Q: How does a small protein grip a surface where a few hydrophobic side chains lie among charged ones and exposed backbone? That is the problem this site on molybdopterin adenylyltransferase poses.

The target sequence is: MCDIMSDATSNTQTNAPTPTDSHRRHAQQGYTIEVATISTSRYQEHGSVQAPEDADDVSGAIIVDALRESGHTIRYTLLPDDLDMIQHWFAKAMDGDAIVTTGGTGLSPGDITIEAIRPLLGKEMPGFGEIFRLKSIDEIGYAAMLTRAIAGVARGRAVFCMPGSPNAVRLGIKIIAPEIGHVIEHARGRV

The starting minibinder is: MKNLSNKELREKLKKISDEDLKKELKGLSKSDFTQFLLWLKVDNPDGSVKNYKKKGKDIDYSKIIKNVLEVAEEVGLKDVVEKVLN

A: It has to cover the nonpolar atoms while giving partners to any polar groups it takes out of water. Here the binder's third helix lies across the target from Leu120 to His88, while its N-terminal loop and the start of its first helix hydrogen-bond to target Ala91, Asp95, Arg155 and Arg157. All structures and outcomes here are computed predictions, untested by experiment. Each design is compared with the best so far, called the template.

Q: Take S5N/L38A. The binder's loop residue Ser5 grazes target Arg155 and Arg157, and Leu38, in the third helix, rests against target Gln87 and Leu120. Would this count as affinity maturation?

A: No, predicted affinity erodes sharply. The binder has no reliable placement, so there are no new contacts to read. Losing the leucine's packing is a plausible cause, though two edits are in play.

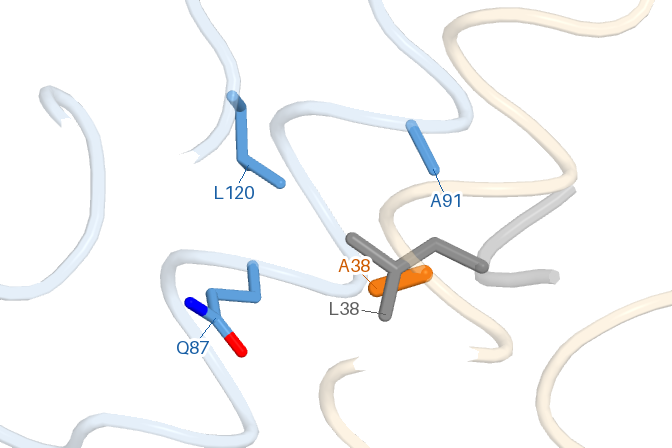
L38A beside target Gln87, Ala91 and Leu120, with the old side chain gray, the new one orange and target residues blue. Only one of the repeated predictions is pictured each time, with dashes for its possible hydrogen bonds; the text follows the consensus of the predictions, so the two can differ.

Q: If S5W/L38V, at those same positions, were the only difference from the template, would binding remain the same?

A: No, it is predicted to fall steeply, again without a dependable pose. Valine may be too short to replace leucine, or tryptophan too bulky for the loop.

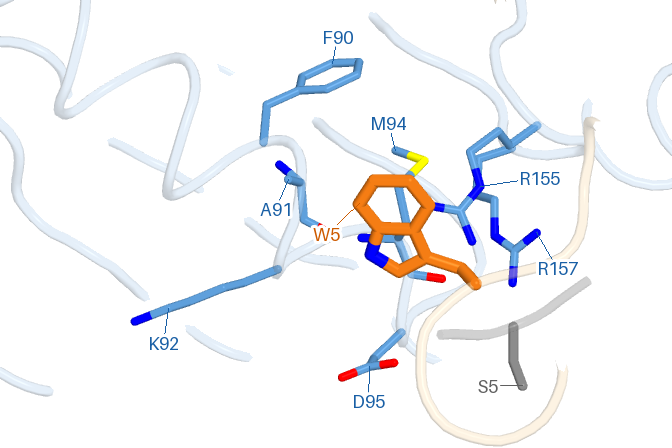
S5W, overlaid on the template's pose, near target Asp95, Arg155 and Arg157.

Q: Binder Trp39, in the third helix, only brushes target Ala91 and Arg155, and Val75, in the fourth, has no lasting target contact. Would swapping to W39F/V75T improve our hit?

A: Yes, it is a predicted improvement and becomes the template. Phe39 brushes the same residues, Thr75 stays off the interface, and binder Asn6 loses a side-chain hydrogen bond to target Asp95. These contacts do not explain the gain, and neither edit can take the credit alone.

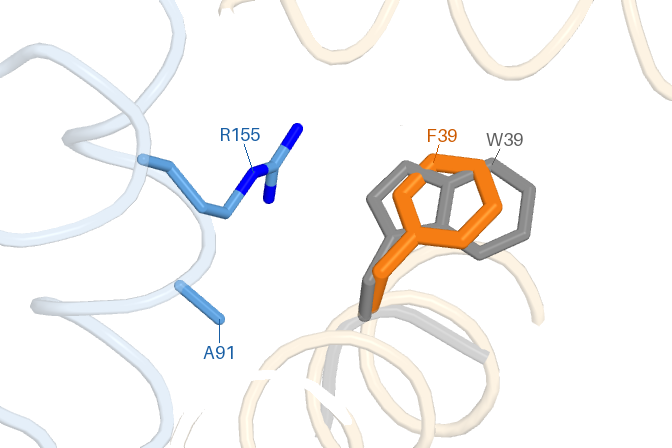
W39F beside target Ala91 and Arg155.

Q: In the binder's N-terminal loop, the Asn3 backbone hydrogen-bonds to target Arg157, while Lys7 in the first helix skims target Asp95. Would N3D/K7N mature affinity?

A: No, modelled affinity erodes. Asp3 keeps the backbone bond and Asn7 still skims Asp95, so the contacts leave the loss unexplained. Both edits make the binder more negative, which might be unwelcome near that aspartate.

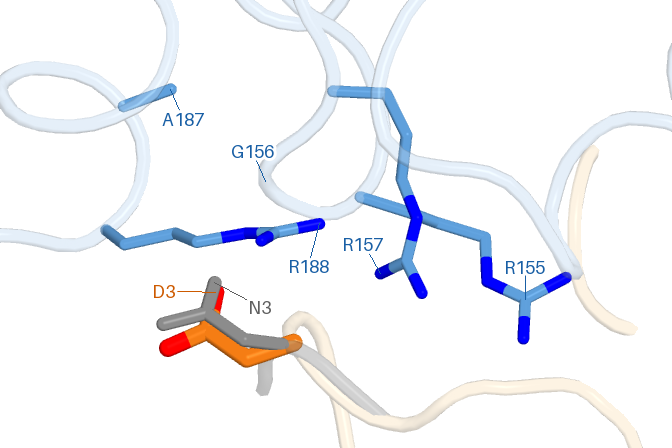
N3D near target Arg155, Gly156, Arg157 and Arg188.

Q: The binder's C-terminal Asn86 makes no stable contact with the target. With N86G alone, would binding stay the same?

A: Yes, predicted binding is about the same. Gly86 is just as uninvolved, and the edit is not kept.

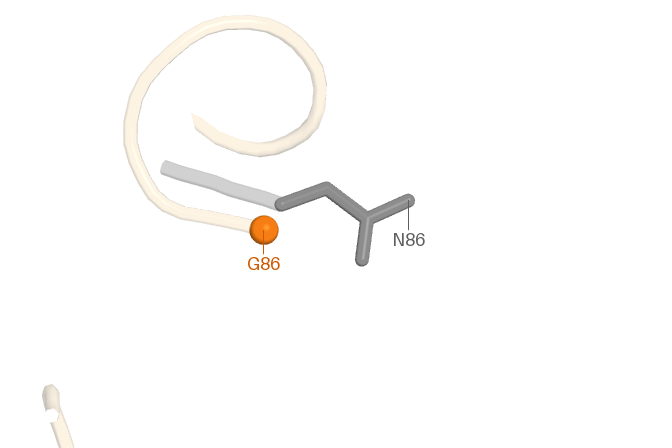
N86G, with no target residue close enough to draw.

Q: Binder Asn6 hydrogen-bonds to the target's Ala91 backbone and Arg155, and it lies against target Asp95, bonding to it through its own backbone. Binder Leu38 still meets target Gln87 and Leu120. Would N6T/L38D give a better hit?

A: No, it is a large predicted setback, with no trustworthy pose. Aspartate would put a charge against the target's leucine, and threonine may not reach the asparagine's partners. Either could be responsible.

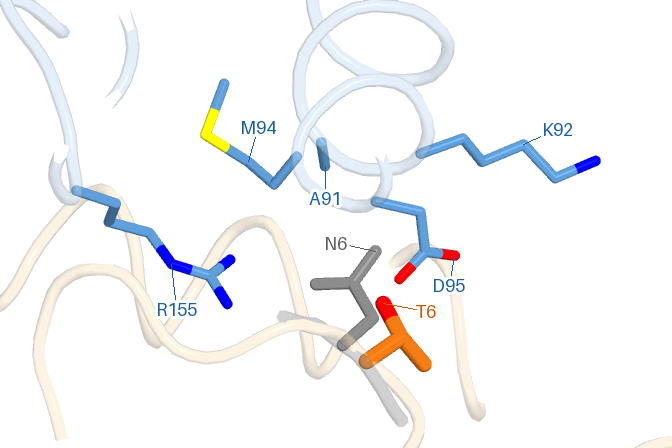
N6T, overlaid on the template's pose, near target Ala91, Asp95 and Arg155.

Q: In the binder's third helix, Phe39 lightly touches target Ala91 and Arg155, and Val42 sits against target His88, Ala91 and Lys92. Is F39Y/V42I affinity-maturing?

A: No, computed affinity stays flat, and the template stands. Tyr39 has no persistent target contact, and Ile42 meets the same three residues as valine, so the extra carbon appears to add little.

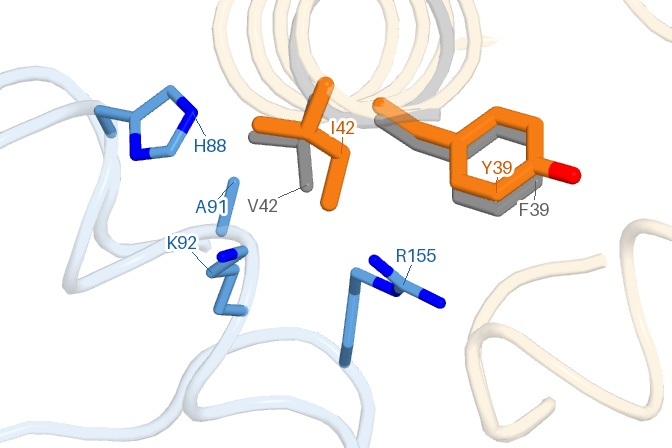
F39Y/V42I with target His88, Ala91, Lys92 and Arg155.

Q: Suppose L38A is the only difference, shortening the side chain that lies on target Gln87 and Leu120. Would binding be unchanged?

A: No, it is expected to drop greatly, and no convincing pose remains. This edit is enough by itself, which suggests that the leucine's hydrophobic reach anchors the helix. That also fits the designs carrying valine or aspartate here.

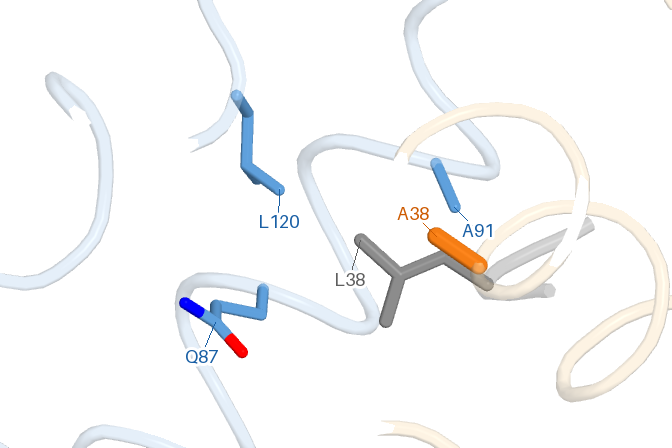
L38A facing target Gln87, Ala91 and Leu120.

Q: Gln35, in the binder's third helix, lies against target Phe90 and Arg155 and hydrogen-bonds to the target's Leu120 backbone. Binder Asn6 has its bonds to target Ala91, Asp95 and Arg155. Would moving to N6S/Q35I improve the hit?

A: Yes, the prediction improves, and this becomes the template. Ile35 nestles among target Phe90, Met94, Leu120 and Arg155, while Ser6 bonds only to Asp95, through backbone and side chain. Elsewhere, binder Ser31 and Lys41 gain packing against target Leu120 and His88 respectively, and binder Asn3 loses its backbone bond to target Arg157. A nonpolar side chain plausibly suits that largely hydrophobic pocket, but this design alone cannot separate the edits.

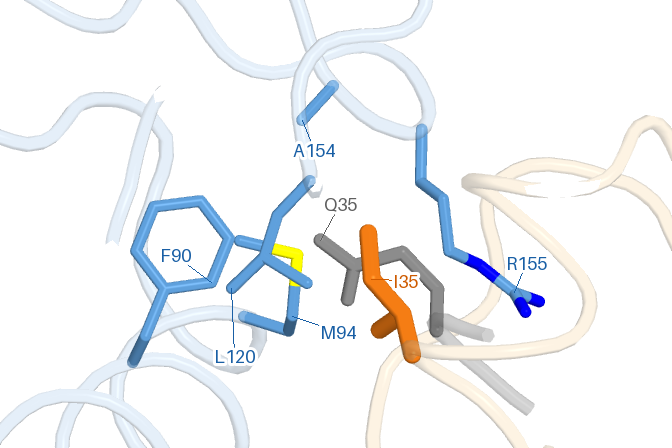
Q35I among target Phe90, Met94, Leu120 and Arg155.

Q: Binder Asp32, in the third helix, just reaches target Arg155, and Asp46, in a binder loop, has no regular target contact. Would D32Q/D46K mature affinity?

A: No, predicted affinity erodes badly, and the pose becomes uncertain. Those sparse contacts do not account for it. Removing two negative charges and adding a positive one may weaken attraction to the site's arginines, or disturb the binder itself.

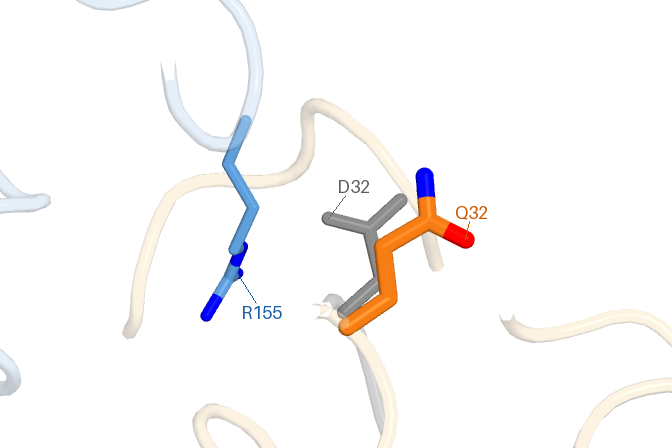
D32Q beside target Arg155.

Q: In this template, binder Asn3 hydrogen-bonds to the backbone of target Gly156. With only N3D, would binding hold steady?

A: Yes, modelled binding is about level, and the template stays. Asp3 trades that bond for glancing contacts with target Arg155, Gly156, Arg157 and Arg188. This casts suspicion on K7N in the earlier pair, although the template has changed since then.

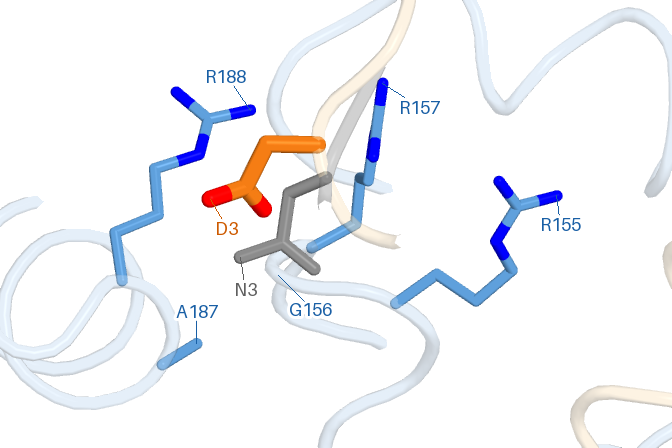
N3D with target Arg155, Gly156, Arg157 and Arg188.

Q: Ser31, in the binder's third helix, touches target Leu120 and hydrogen-bonds to the backbone of target Leu121. Would S31W make a better hit?

A: No, it is a major predicted setback, with no credible placement. Tryptophan probably cannot fit where the helix runs so close to the target backbone, and the serine hydroxyl is lost too.

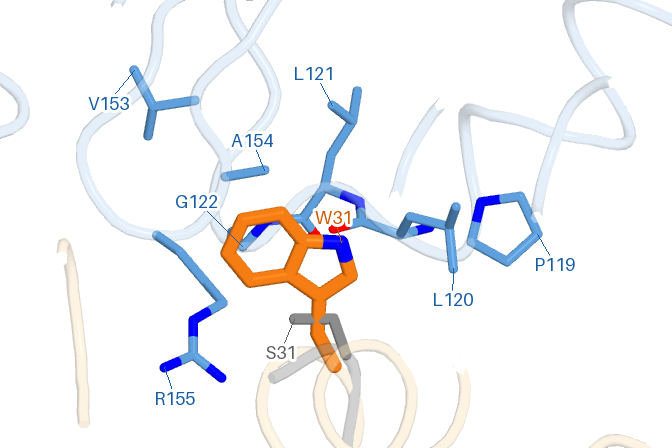
S31W, overlaid on the template's pose, near target Pro119, Leu120, Leu121 and Gly122.

Q: S31H/I35M changes that serine along with binder Ile35, which contacts target Phe90, Met94, Leu120 and Arg155. Does it qualify as maturation?

A: No, computed affinity falls heavily, and no firm pose emerges. Histidine may crowd position 31 as tryptophan seems to, so methionine at 35 cannot be judged separately.

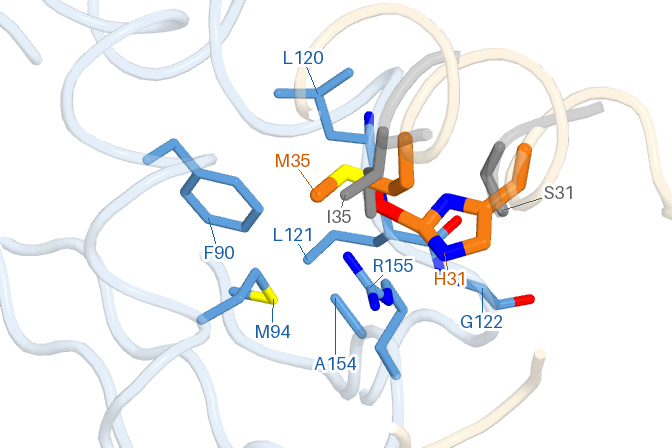
S31H/I35M near target Phe90, Met94, Leu120 and Leu121.

Q: I35D/F36Y alters the same pocket residue and its binder neighbour Phe36, which has no sustained target contact. Would binding remain as it is?

A: No, a large decrease is predicted, with no reliable pose. Burying a carboxylate among hydrophobic side chains is the likely cost, though the tyrosine may contribute.

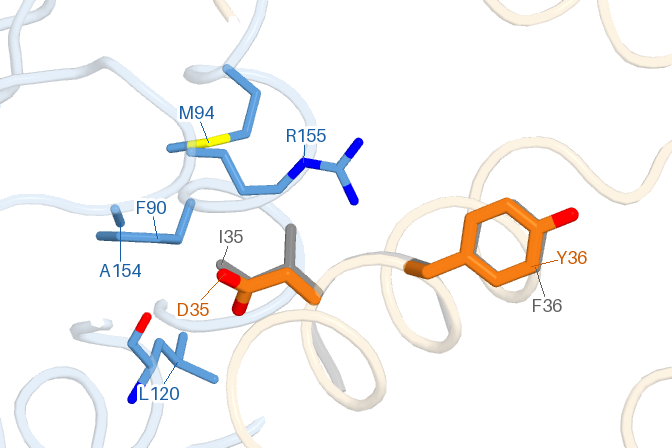
I35D/F36Y, overlaid on the template's pose, near target Phe90, Met94, Leu120 and Arg155.

Q: Val81, in the binder's fifth helix, is off the interface. Would switching to V81I improve the hit?

A: No, it is a lateral change in the prediction and is not carried forward. Ile81 does not engage the target either.

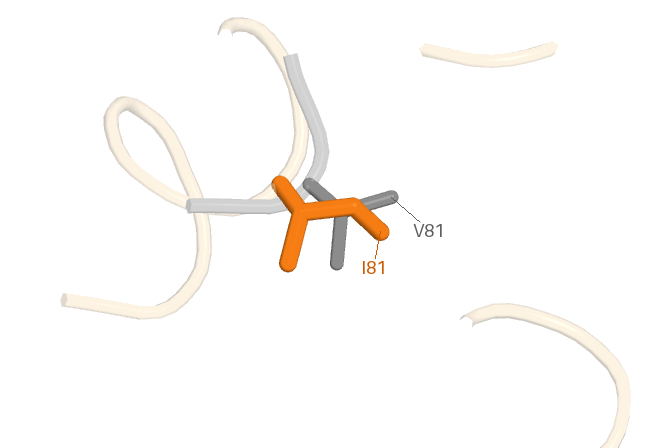
V81I, with no target residue near enough to show.

Q: What about F36W alone, at that third-helix position with no sustained target contact? Would it mature affinity?

A: No, expected affinity erodes. Trp36 also makes no lasting contact, so the interface offers no explanation. The larger ring may upset the binder's own packing around this helix.

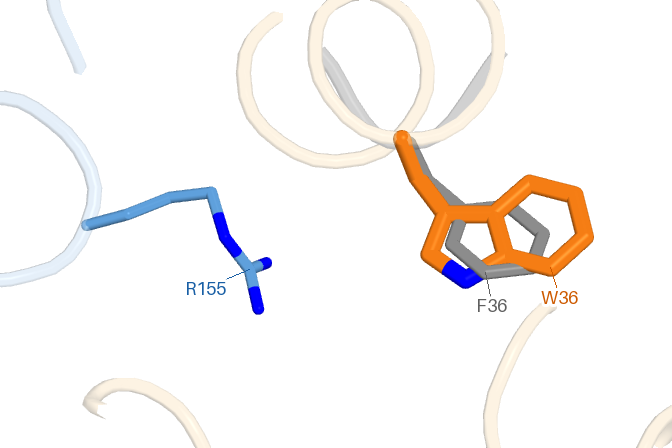
F36W with target Arg155.

Q: Binder Ser6 hydrogen-bonds to target Asp95 through both backbone and side chain. If S6N were the only difference, would binding stay the same?

A: No, it is predicted to increase, and this becomes the template. Asn6 bonds to the backbones of target Ala91 and Lys92, keeps its own backbone bond to Asp95 and lies against that residue. Binder Asn3 also gains contact with target Arg188. The longer amide apparently reaches backbone groups that serine cannot. Since this restores the original residue, the earlier gain from N6S/Q35I points to Q35I.

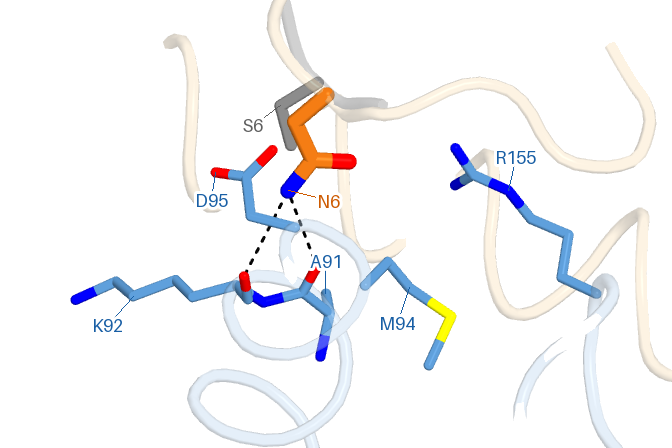
S6N beside target Ala91, Lys92 and Asp95.

Q: Which design is best overall?

A: The one carrying Q35I/W39F/V75T relative to the start. It is predicted to bind far better than the starting design, and its interface is modelled with confidence.

Its sequence is: MKNLSNKELREKLKKISDEDLKKELKGLSKSDFTIFLLFLKVDNPDGSVKNYKKKGKDIDYSKIIKNVLEVAEETGLKDVVEKVLN

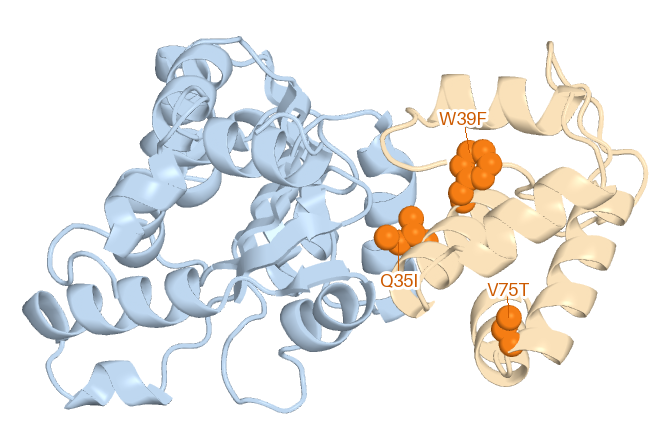
The whole final complex, with the target pale blue, the binder pale orange and side chains that differ from the start as orange spheres.

Q: So what does this target want from a binder?

A: The predictions favor a helix with a hydrophobic centre: isoleucine at binder position 35 for the target pocket of Phe90, Met94, Leu120 and Arg155, and leucine at 38 across target Gln87 and Leu120. On one side, a small Ser31 and Thr34 of the binder lie against target Leu120. On the other, binder Lys41 and Val42 cover target His88, with isoleucine apparently tolerated at 42.

At the polar edge, they favor asparagine at binder position 6 to bond with the target backbone, alongside backbone bonds from binder Leu4 to target Arg155 and Arg157. Binder Phe39 and Thr75 are supported only as a pair.

They disfavor shortening binder Leu38 or placing tryptophan at 31 or 36. With less certainty, because those edits come in pairs, they also argue against aspartate at 35 or 38, histidine at 31, and giving up the binder's Asp32 and Asp46 together.